Client: How does a binder grip a site where acidic side chains and exposed strand backbone lie beside greasy helix residues? My target is the ACT-like domain-containing protein of a plant bHLH transcription factor.

Target: MQVSVSSVELEKKRGFRINVSMEKSQPELLTSVLEAFEELGLDVLDADVSCADDTAFRLEALGSSQSEAAERSVDEQMVRHAVLQAIKKCMDGSSI

Starting nanobody: EVQLVESGGGLVQPGGSLRLSCAASGRTFSIYPMAWFRQAPGQEREFVAGINKKGNIRLYADSVRGRFTNSRDNSKNTLYLQMNSLRAEDTAVYYCAASTRKDAYYNRGPGYFDYWGQGTLVTVSS

Predicted structure:
Amino acid sequence: MQVSVSSVELEKKRGFRINVSMEKSQPELLTSVLEAFEELGLDVLDADVSCADDTAFRLEALGSSQSEAAERSVDEQMVRHAVLQAIKKCMDGSSI
Amino acid sequence: EVQLVESGGGLVQPGGSLRLSCAASGRTFSIYPMAWFRQAPGQEREFVAGINKKGNIRLYADSVRGRFTNSRDNSKNTLYLQMNSLRAEDTAVYYCAASTRKDAYYNRGPGYFDYWGQGTLVTVSS
């Protein structure tokens, strides 16, 4: 499992380039990651996703802050942590 | 209520490229998630690529990732599939599909899609 987040400057806004790579996908993983972005106040500008029930999950996304408040309060570490927590939630939910 | 027409299919050699188009008519193109499916002889209809209504979130089957690019132009009511590095196993009838469900772009079952085109044949053969 690899999650990388780097800051990028998008015209007028701070953004993040987010890459997720997992050896085993989960059915709700994309939805959970998208929800994490919304909770952080990030808009998805662009995303390419590859996923299947029994194969690797790959996400390459470019996100931007929705507001000045999100821009001031959100950094690379917070984004990475939120994505990791979303993944952990999916993995824990499937262990029952 | 929506009519979908695929075009761009044909015969191509392995390693070649094709670009499929799906023209939509009716009042609803820009509000629907859309997808490409394909069906080879004797096989069930298989998900190829999905795209949300804005066109900024794209989902691909693992078998086509890195080779196919799904896109849409809502001003032209057209969905596209750029197919590169084509292989014999890509031979199929390709179908454009649209859904009235906003979350359909990440669902890979044909039952999530309400409108279908008639298909365009792609043959990859030397």

Consultant: Here it begins by pairing its CDR2 backbone with the target's strand at Ala47 and Val49. Numbering is sequential along each chain. All structures and binding effects are computed estimates, untested by experiment.

Client: The first trial makes R108L, G111D and Y112D in CDR3. Only Arg108 has a steady contact, a salt bridge to target Asp53. Is the variant a weaker or stronger partner?

Consultant: Stronger, the predictions suggest, so it becomes the parent sequence. Leu108 rests against target Cys51, while both aspartates stay clear. A nonpolar contact may be worth more than an exposed salt bridge, but no swap is isolated.

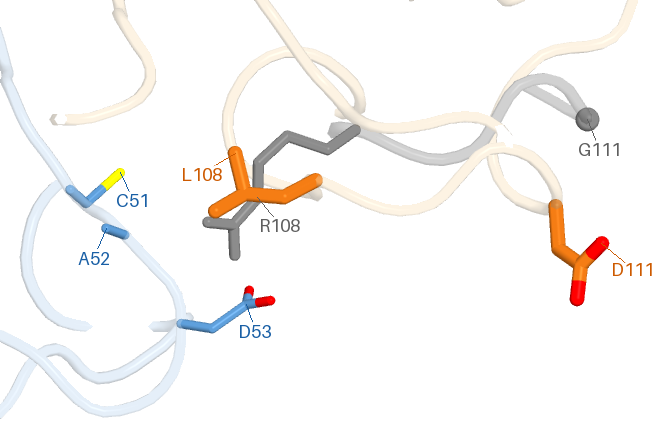
R108L and G111D near target Cys51, Ala52 and Asp53, with old side chains gray, new ones orange and target residues blue. Each close-up shows one of several predicted models, with close polar atoms joined by dashes; the text counts only contacts that most of the models share.

Client: What is the expected outcome of I31L and Y32K, at CDR1 positions with no steady contact?

Consultant: Probably unchanged binding, so the parent sequence stays. Neither new residue engages the target, though binder Tyr106 moves from target Leu30 to Glu28.

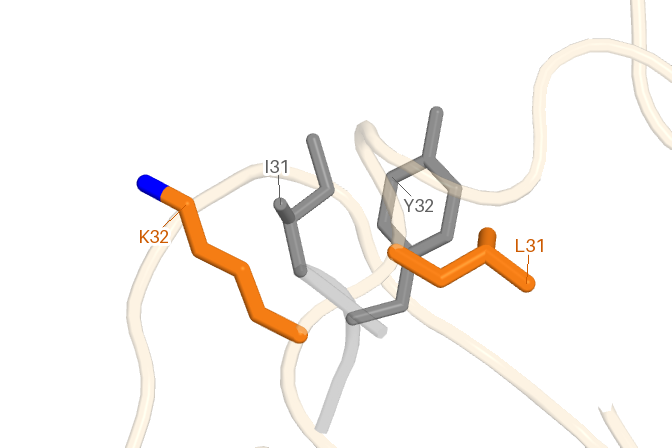
I31L and Y32K, with the old binder overlaid on the new pose and no target residue nearby.

Client: In CDR2, Ile57 touches target Leu34 and Ala47, Arg58 forms salt bridges with target Asp46 and Asp48, and Leu59 touches target Leu30 and Val49. Tell me what I57N, R58Y and L59T do to affinity.

Consultant: They lower predicted affinity sharply, leaving no reliable pose. Strand side chains alternate faces, and these swaps probably weaken both the greasy face and the charged one.

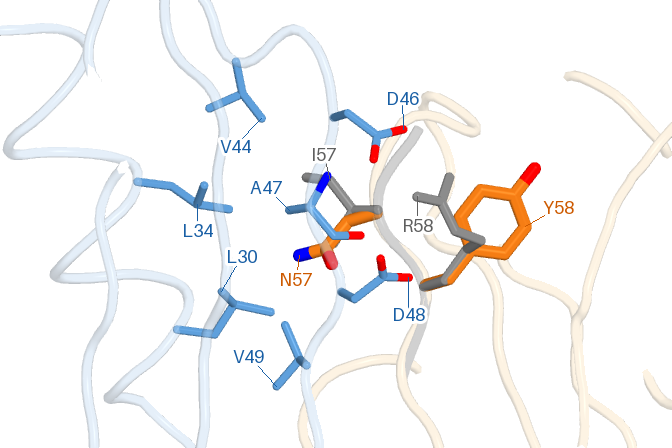
R58Y and I57N overlaid on the earlier pose, near target Leu34, Asp46 and Asp48.

Client: With I57F, L59A and Y106D, is binding less or more avid? Those positions cover target Leu34, Ala47, Val49 and Leu30.

Consultant: Far less avid in the model, which finds no convincing placement. Phenylalanine may crowd the patch, alanine underfill it, and aspartate bring charge against target Leu30.

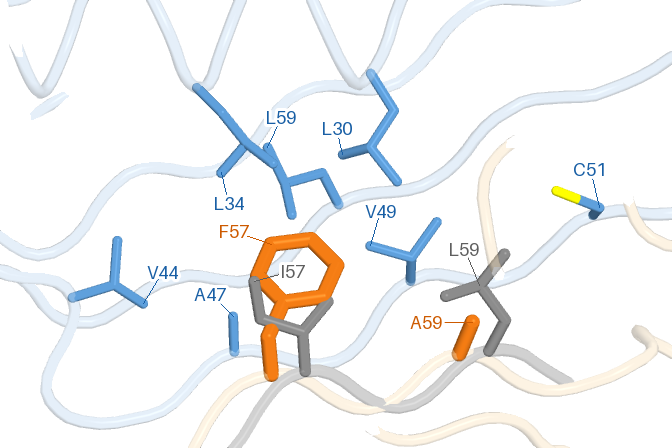
I57F and L59A near target Leu30, Leu34 and Val49.

Client: At those same positions, do I57V, L59I and Y106N make a weaker or stronger partner?

Consultant: Apparently neither, by prediction, and the parent sequence stands. Val57 meets target Ala47, Ile59 meets Leu30, and Asn106 meets Glu28. Binder Tyr105 now covers target Leu30 and Leu34, which may compensate. Similar aliphatic side chains seem acceptable here.

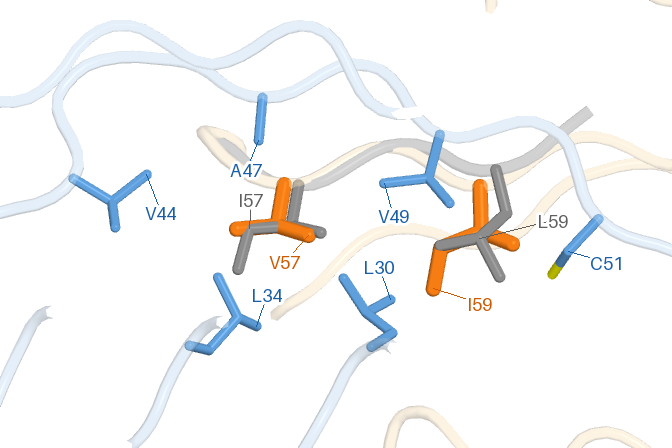
I57V and L59I near target Leu30, Leu34 and Ala47.

Client: What is expected of R58W and L59Y, replacing the partners of the target's Asp46 and Asp48 and its Leu30 and Val49?

Consultant: Probably greatly diminished binding, with no dependable pose. Tryptophan cannot balance the acids, and tyrosine may be too bulky.

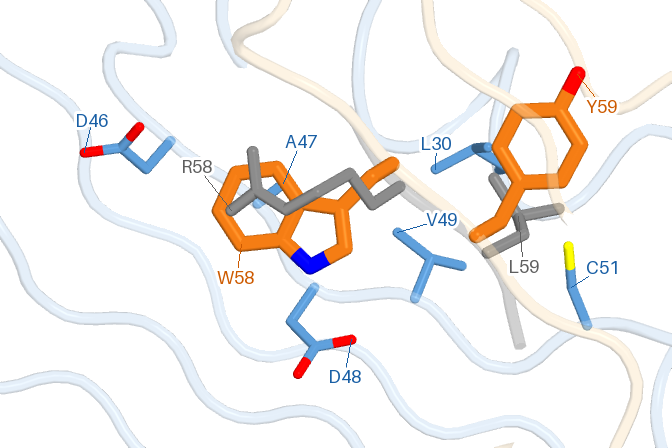
R58W and L59Y near target Asp46, Asp48 and Val49.

Client: Take those two positions plus Tyr106, which lies on target Leu30. What do R58H, L59S and Y106F do to affinity?

Consultant: They lower the computed affinity, and the binder shifts. His58 keeps the backbone pairing but offers target Asp46 a hydrogen bond in place of the salt bridges. Ser59 only grazes target Val49. Phe106 spreads over target Leu30, Val49 and Cys51, apparently without making up the loss.

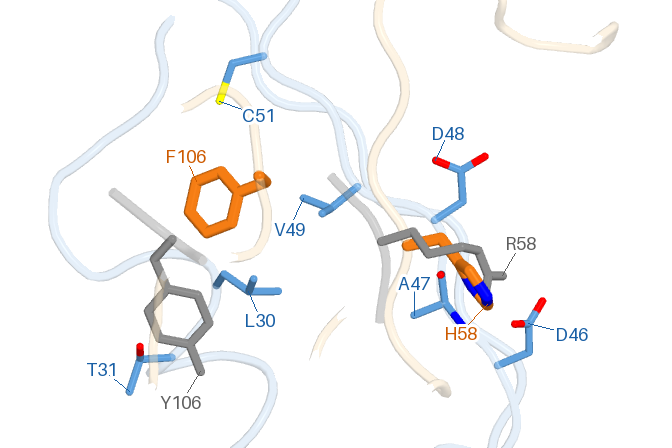
R58H and Y106F near target Leu30, Asp46 and Asp48.

Client: Neither Pro33 in CDR1 nor Asp103 in CDR3 steadily touches the target. Does the P33A, D103L variant bind less or more avidly?

Consultant: More avidly, as modelled, and it becomes the parent sequence. Neither new residue makes contact, but binder Phe47 gains target Ala52, Tyr60 gains Asp48, and Tyr105 replaces Tyr106 on Leu30. The effect is presumably indirect, perhaps through loop shape.

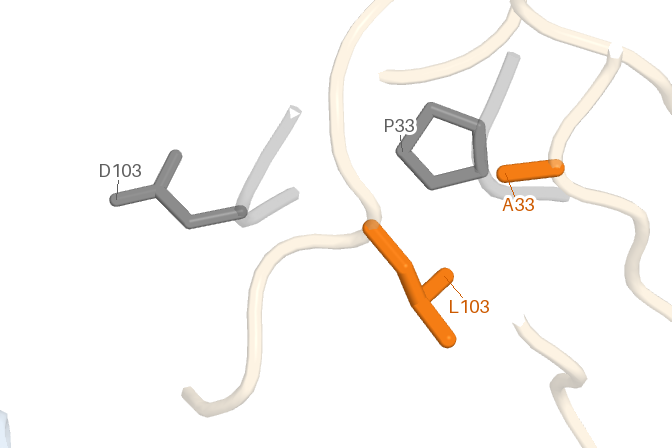
P33A and D103L, with no target residue nearby.

Client: Leu108 now hydrogen-bonds to target Ala52, backbone to backbone, while Lys54 and Lys102 lack steady contacts. Do K54R, K102P and L108R give a weaker or stronger partner?

Consultant: Much weaker, the models indicate. Arg54 pairs with target Asp43 and Arg108 with Asp53, but the pose moves. Binder Phe47 leaves target Ala52, and Tyr105 leaves Leu30 and Leu34. The new salt bridges seem not to repay that packing.

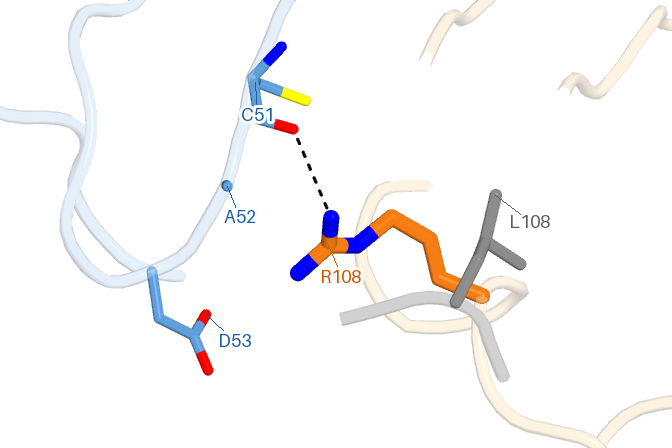
L108R near target Cys51, Ala52 and Asp53.

Client: What is expected of Y32N, S99A and L108R? Only Leu108 has a contact, with target Ala52.

Consultant: Probably diminished binding. None of the new residues holds the target, and binder Phe47 loses target Ala52 while Tyr105 loses Leu34, which may explain the decline.

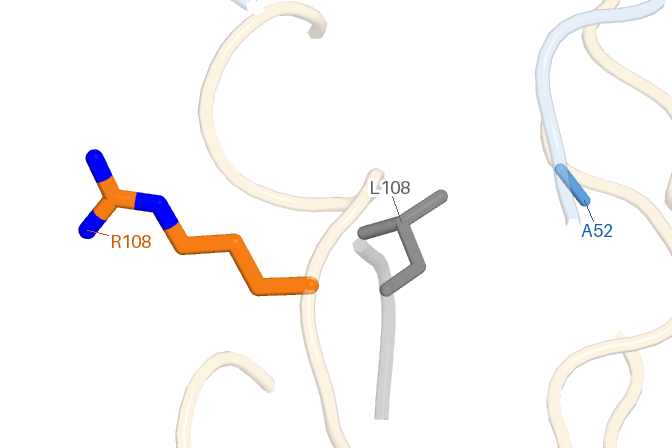
L108R near target Ala52.

Client: Asn56 bonds to the backbone of target Val44 and Ala47, Tyr106 lies on target Ser25, Gln26, Pro27 and Asp54, and Leu108 bonds to Ala52. What do N56L, Y106V and L108R do to affinity?

Consultant: They cut predicted affinity greatly, and the pose changes. Leu56 touches target Leu45 but, lacking an amide side chain, drops the Val44 bond. Val106 moves to target Leu30, and Arg108 reaches Cys51 and Asp53. Any of the swaps could be responsible.

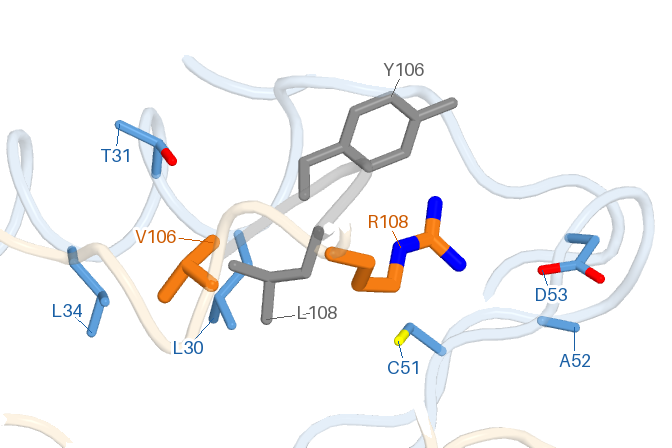
Y106V and L108R near target Leu30 and Asp53, with the old binder overlaid on the new pose.

Client: With A104P, L108R and D112E, where only Leu108 engages the target, at Ala52, is binding less or more avid?

Consultant: About equally avid in the prediction, so the parent sequence remains. Arg108 bonds to the backbone of target Cys51, while binder Phe47 and Asn107 lose target Ala52. Arginine can evidently be accommodated, though the contacts don't explain why it is here.

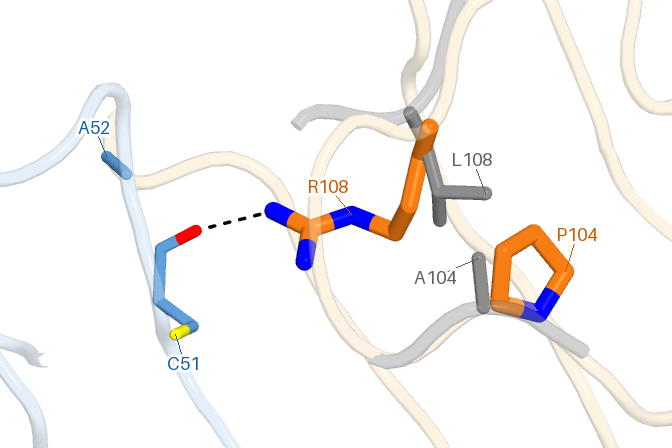
L108R and A104P near target Cys51 and Ala52.

Client: Asn56 holds the target's strand, Leu59 its Val49, and Tyr106 its loops around Pro27 and Asp54. Do N56D, L59F and Y106F make a weaker or stronger partner?

Consultant: Far weaker, by the models, with no trustworthy pose. Aspartate brings negative charge toward an acidic strand, and a ring at 59 may again be too large.

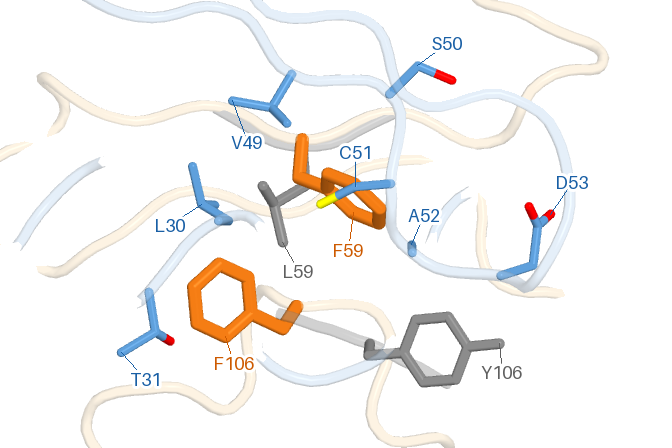
Y106F and L59F overlaid on the earlier pose, near target Leu30 and Val49.

Client: What is expected of just K54R and L108R, replacing a lysine without contacts and the leucine at target Ala52?

Consultant: Probably much diminished binding. Arg54 again finds target Asp43, Arg108 only skims Cys51 and Asp53, and the shifted binder loses its Phe47 contact and Tyr105's helix packing. So the earlier decline did not require K102P.

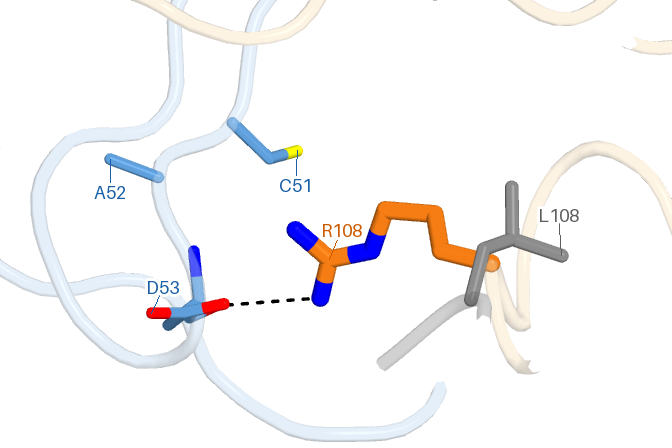
L108R beside target Cys51, Ala52 and Asp53.

Client: Tell me what S99A and L108R do to affinity, starting from no contact at Ser99 and Leu108's bond to target Ala52.

Consultant: They lower modelled affinity steeply. Arg108 lies on target Cys51, the pose slides, and binder Phe47 and Tyr105 lose target Ala52 and Leu30. The contacts don't clearly explain why the version including Y32N suffers less.

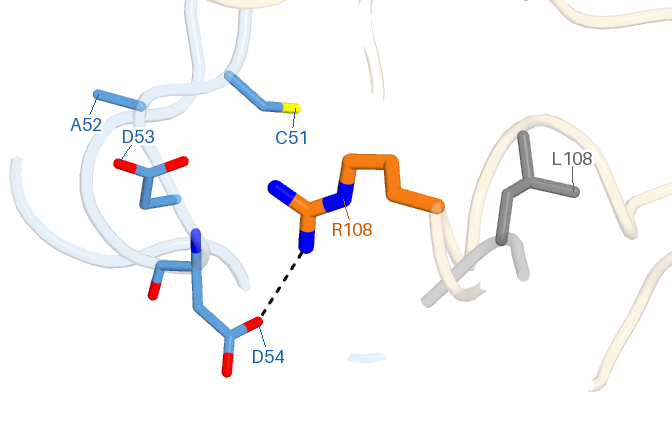
L108R near target Cys51 through Asp54.

Client: Ile57 touches target Leu34, and Arg58 pairs with the target's strand and its Asp46 and Asp48. Does the I57P, R58D variant bind less or more avidly?

Consultant: Far less avidly, as computed, with no credible pose. Proline probably distorts the strand, while aspartate would repel the acids that arginine attracts.

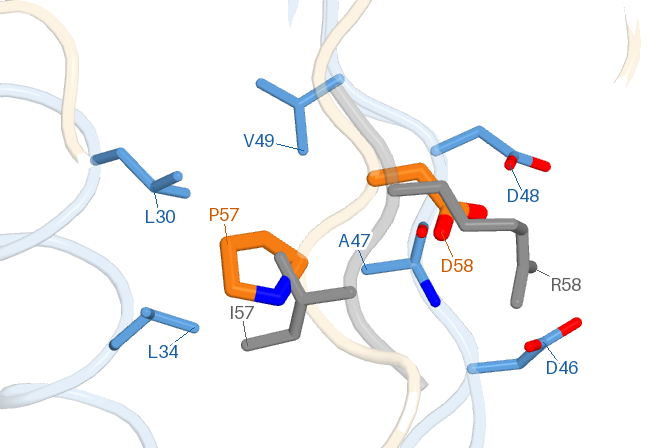
R58D and I57P overlaid on the earlier pose, near target Leu34, Asp46 and Asp48.

Client: Ile57 meets target Leu34, Tyr106 the loops at Pro27 and Asp54, and Asn107 the backbone of target Ala52. Do I57L, Y106G and N107S give a weaker or stronger partner?

Consultant: Much weaker, the prediction says. The binder repositions, Leu57 turns to target Leu30, and Gly106 and Ser107 hold nothing steadily. Glycine removes the ring and adds flexibility, possibly loosening CDR3.

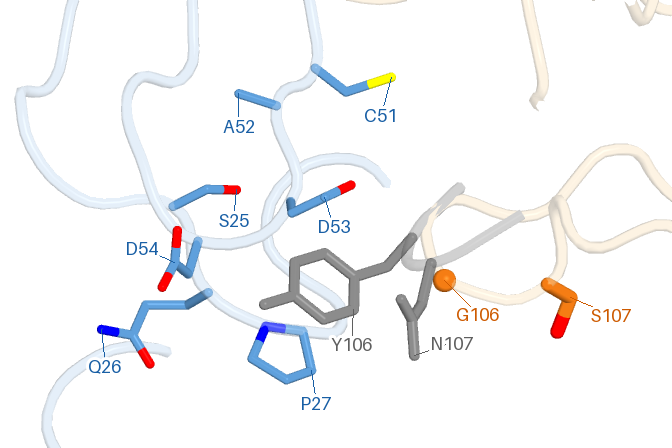
Y106G and N107S near target Pro27, Ala52 and Asp54.

Client: What is expected of L59V and Y105R? Leu59 touches target Val49, and Tyr105 covers target Leu30 and Leu34.

Consultant: Probably diminished binding. Val59 keeps its contact, but Arg105 merely brushes target Glu28 and Thr31. Losing aromatic cover over the leucines is the likelier cause, though it isn't isolated.

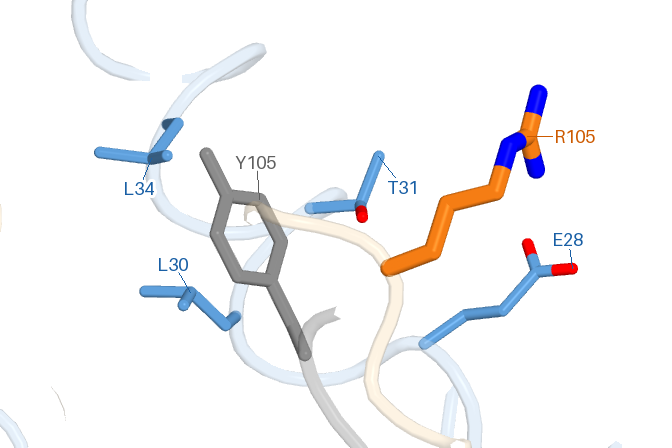
Y105R near target Glu28, Leu30, Thr31 and Leu34.

Client: Asn56 and Arg58 hold the target's strand between Val44 and Val49, and Tyr106 its nearby loops. What do N56Q, R58N and Y106N do to affinity?

Consultant: They lower predicted affinity drastically, and no pose is convincing. Y106N is tolerated in an earlier setting, so I suspect the lost charge at 58 or the longer amide at 56.

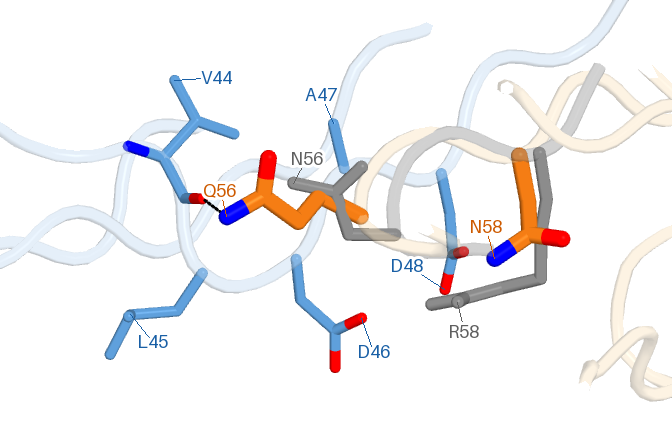
N56Q and R58N near target Val44, Asp46 and Asp48.

Client: Which design is best overall, and what does this target want?

Consultant: The best carries R108L, G111D, Y112D, P33A and D103L. It is predicted to bind far better than the start, with moderate confidence in its interface.

Final nanobody: EVQLVESGGGLVQPGGSLRLSCAASGRTFSIYAMAWFRQAPGQEREFVAGINKKGNIRLYADSVRGRFTNSRDNSKNTLYLQMNSLRAEDTAVYYCAASTRKLAYYNLGPDDFDYWGQGTLVTVSS

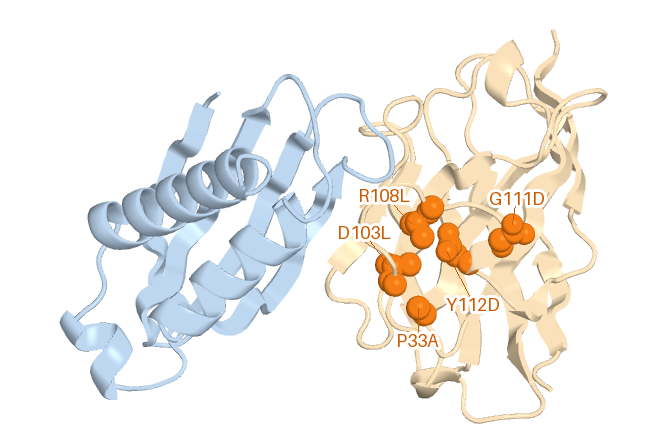
The final complex, target pale blue and binder pale orange, with changed side chains as orange spheres.

Consultant: The predictions favor a CDR2 strand paired with the target's, with Asn56 bonding to target Val44 and Arg58 facing Asp46 and Asp48. Binder positions 57 and 59 suit medium aliphatic side chains against target Leu34 and Val49. In CDR3, they favor Tyr105 over the helix leucines, Tyr106 against the loops, and Asn107 and Leu108 at target Ala52, alongside framework Phe47.

They argue against losing the positive charge at 58, putting rings or very small residues at 59, placing proline or acids in that strand, and usually arginine at 108. Because swaps come in groups, each preference is an inference, but added salt bridges do not appear to replace lost nonpolar packing.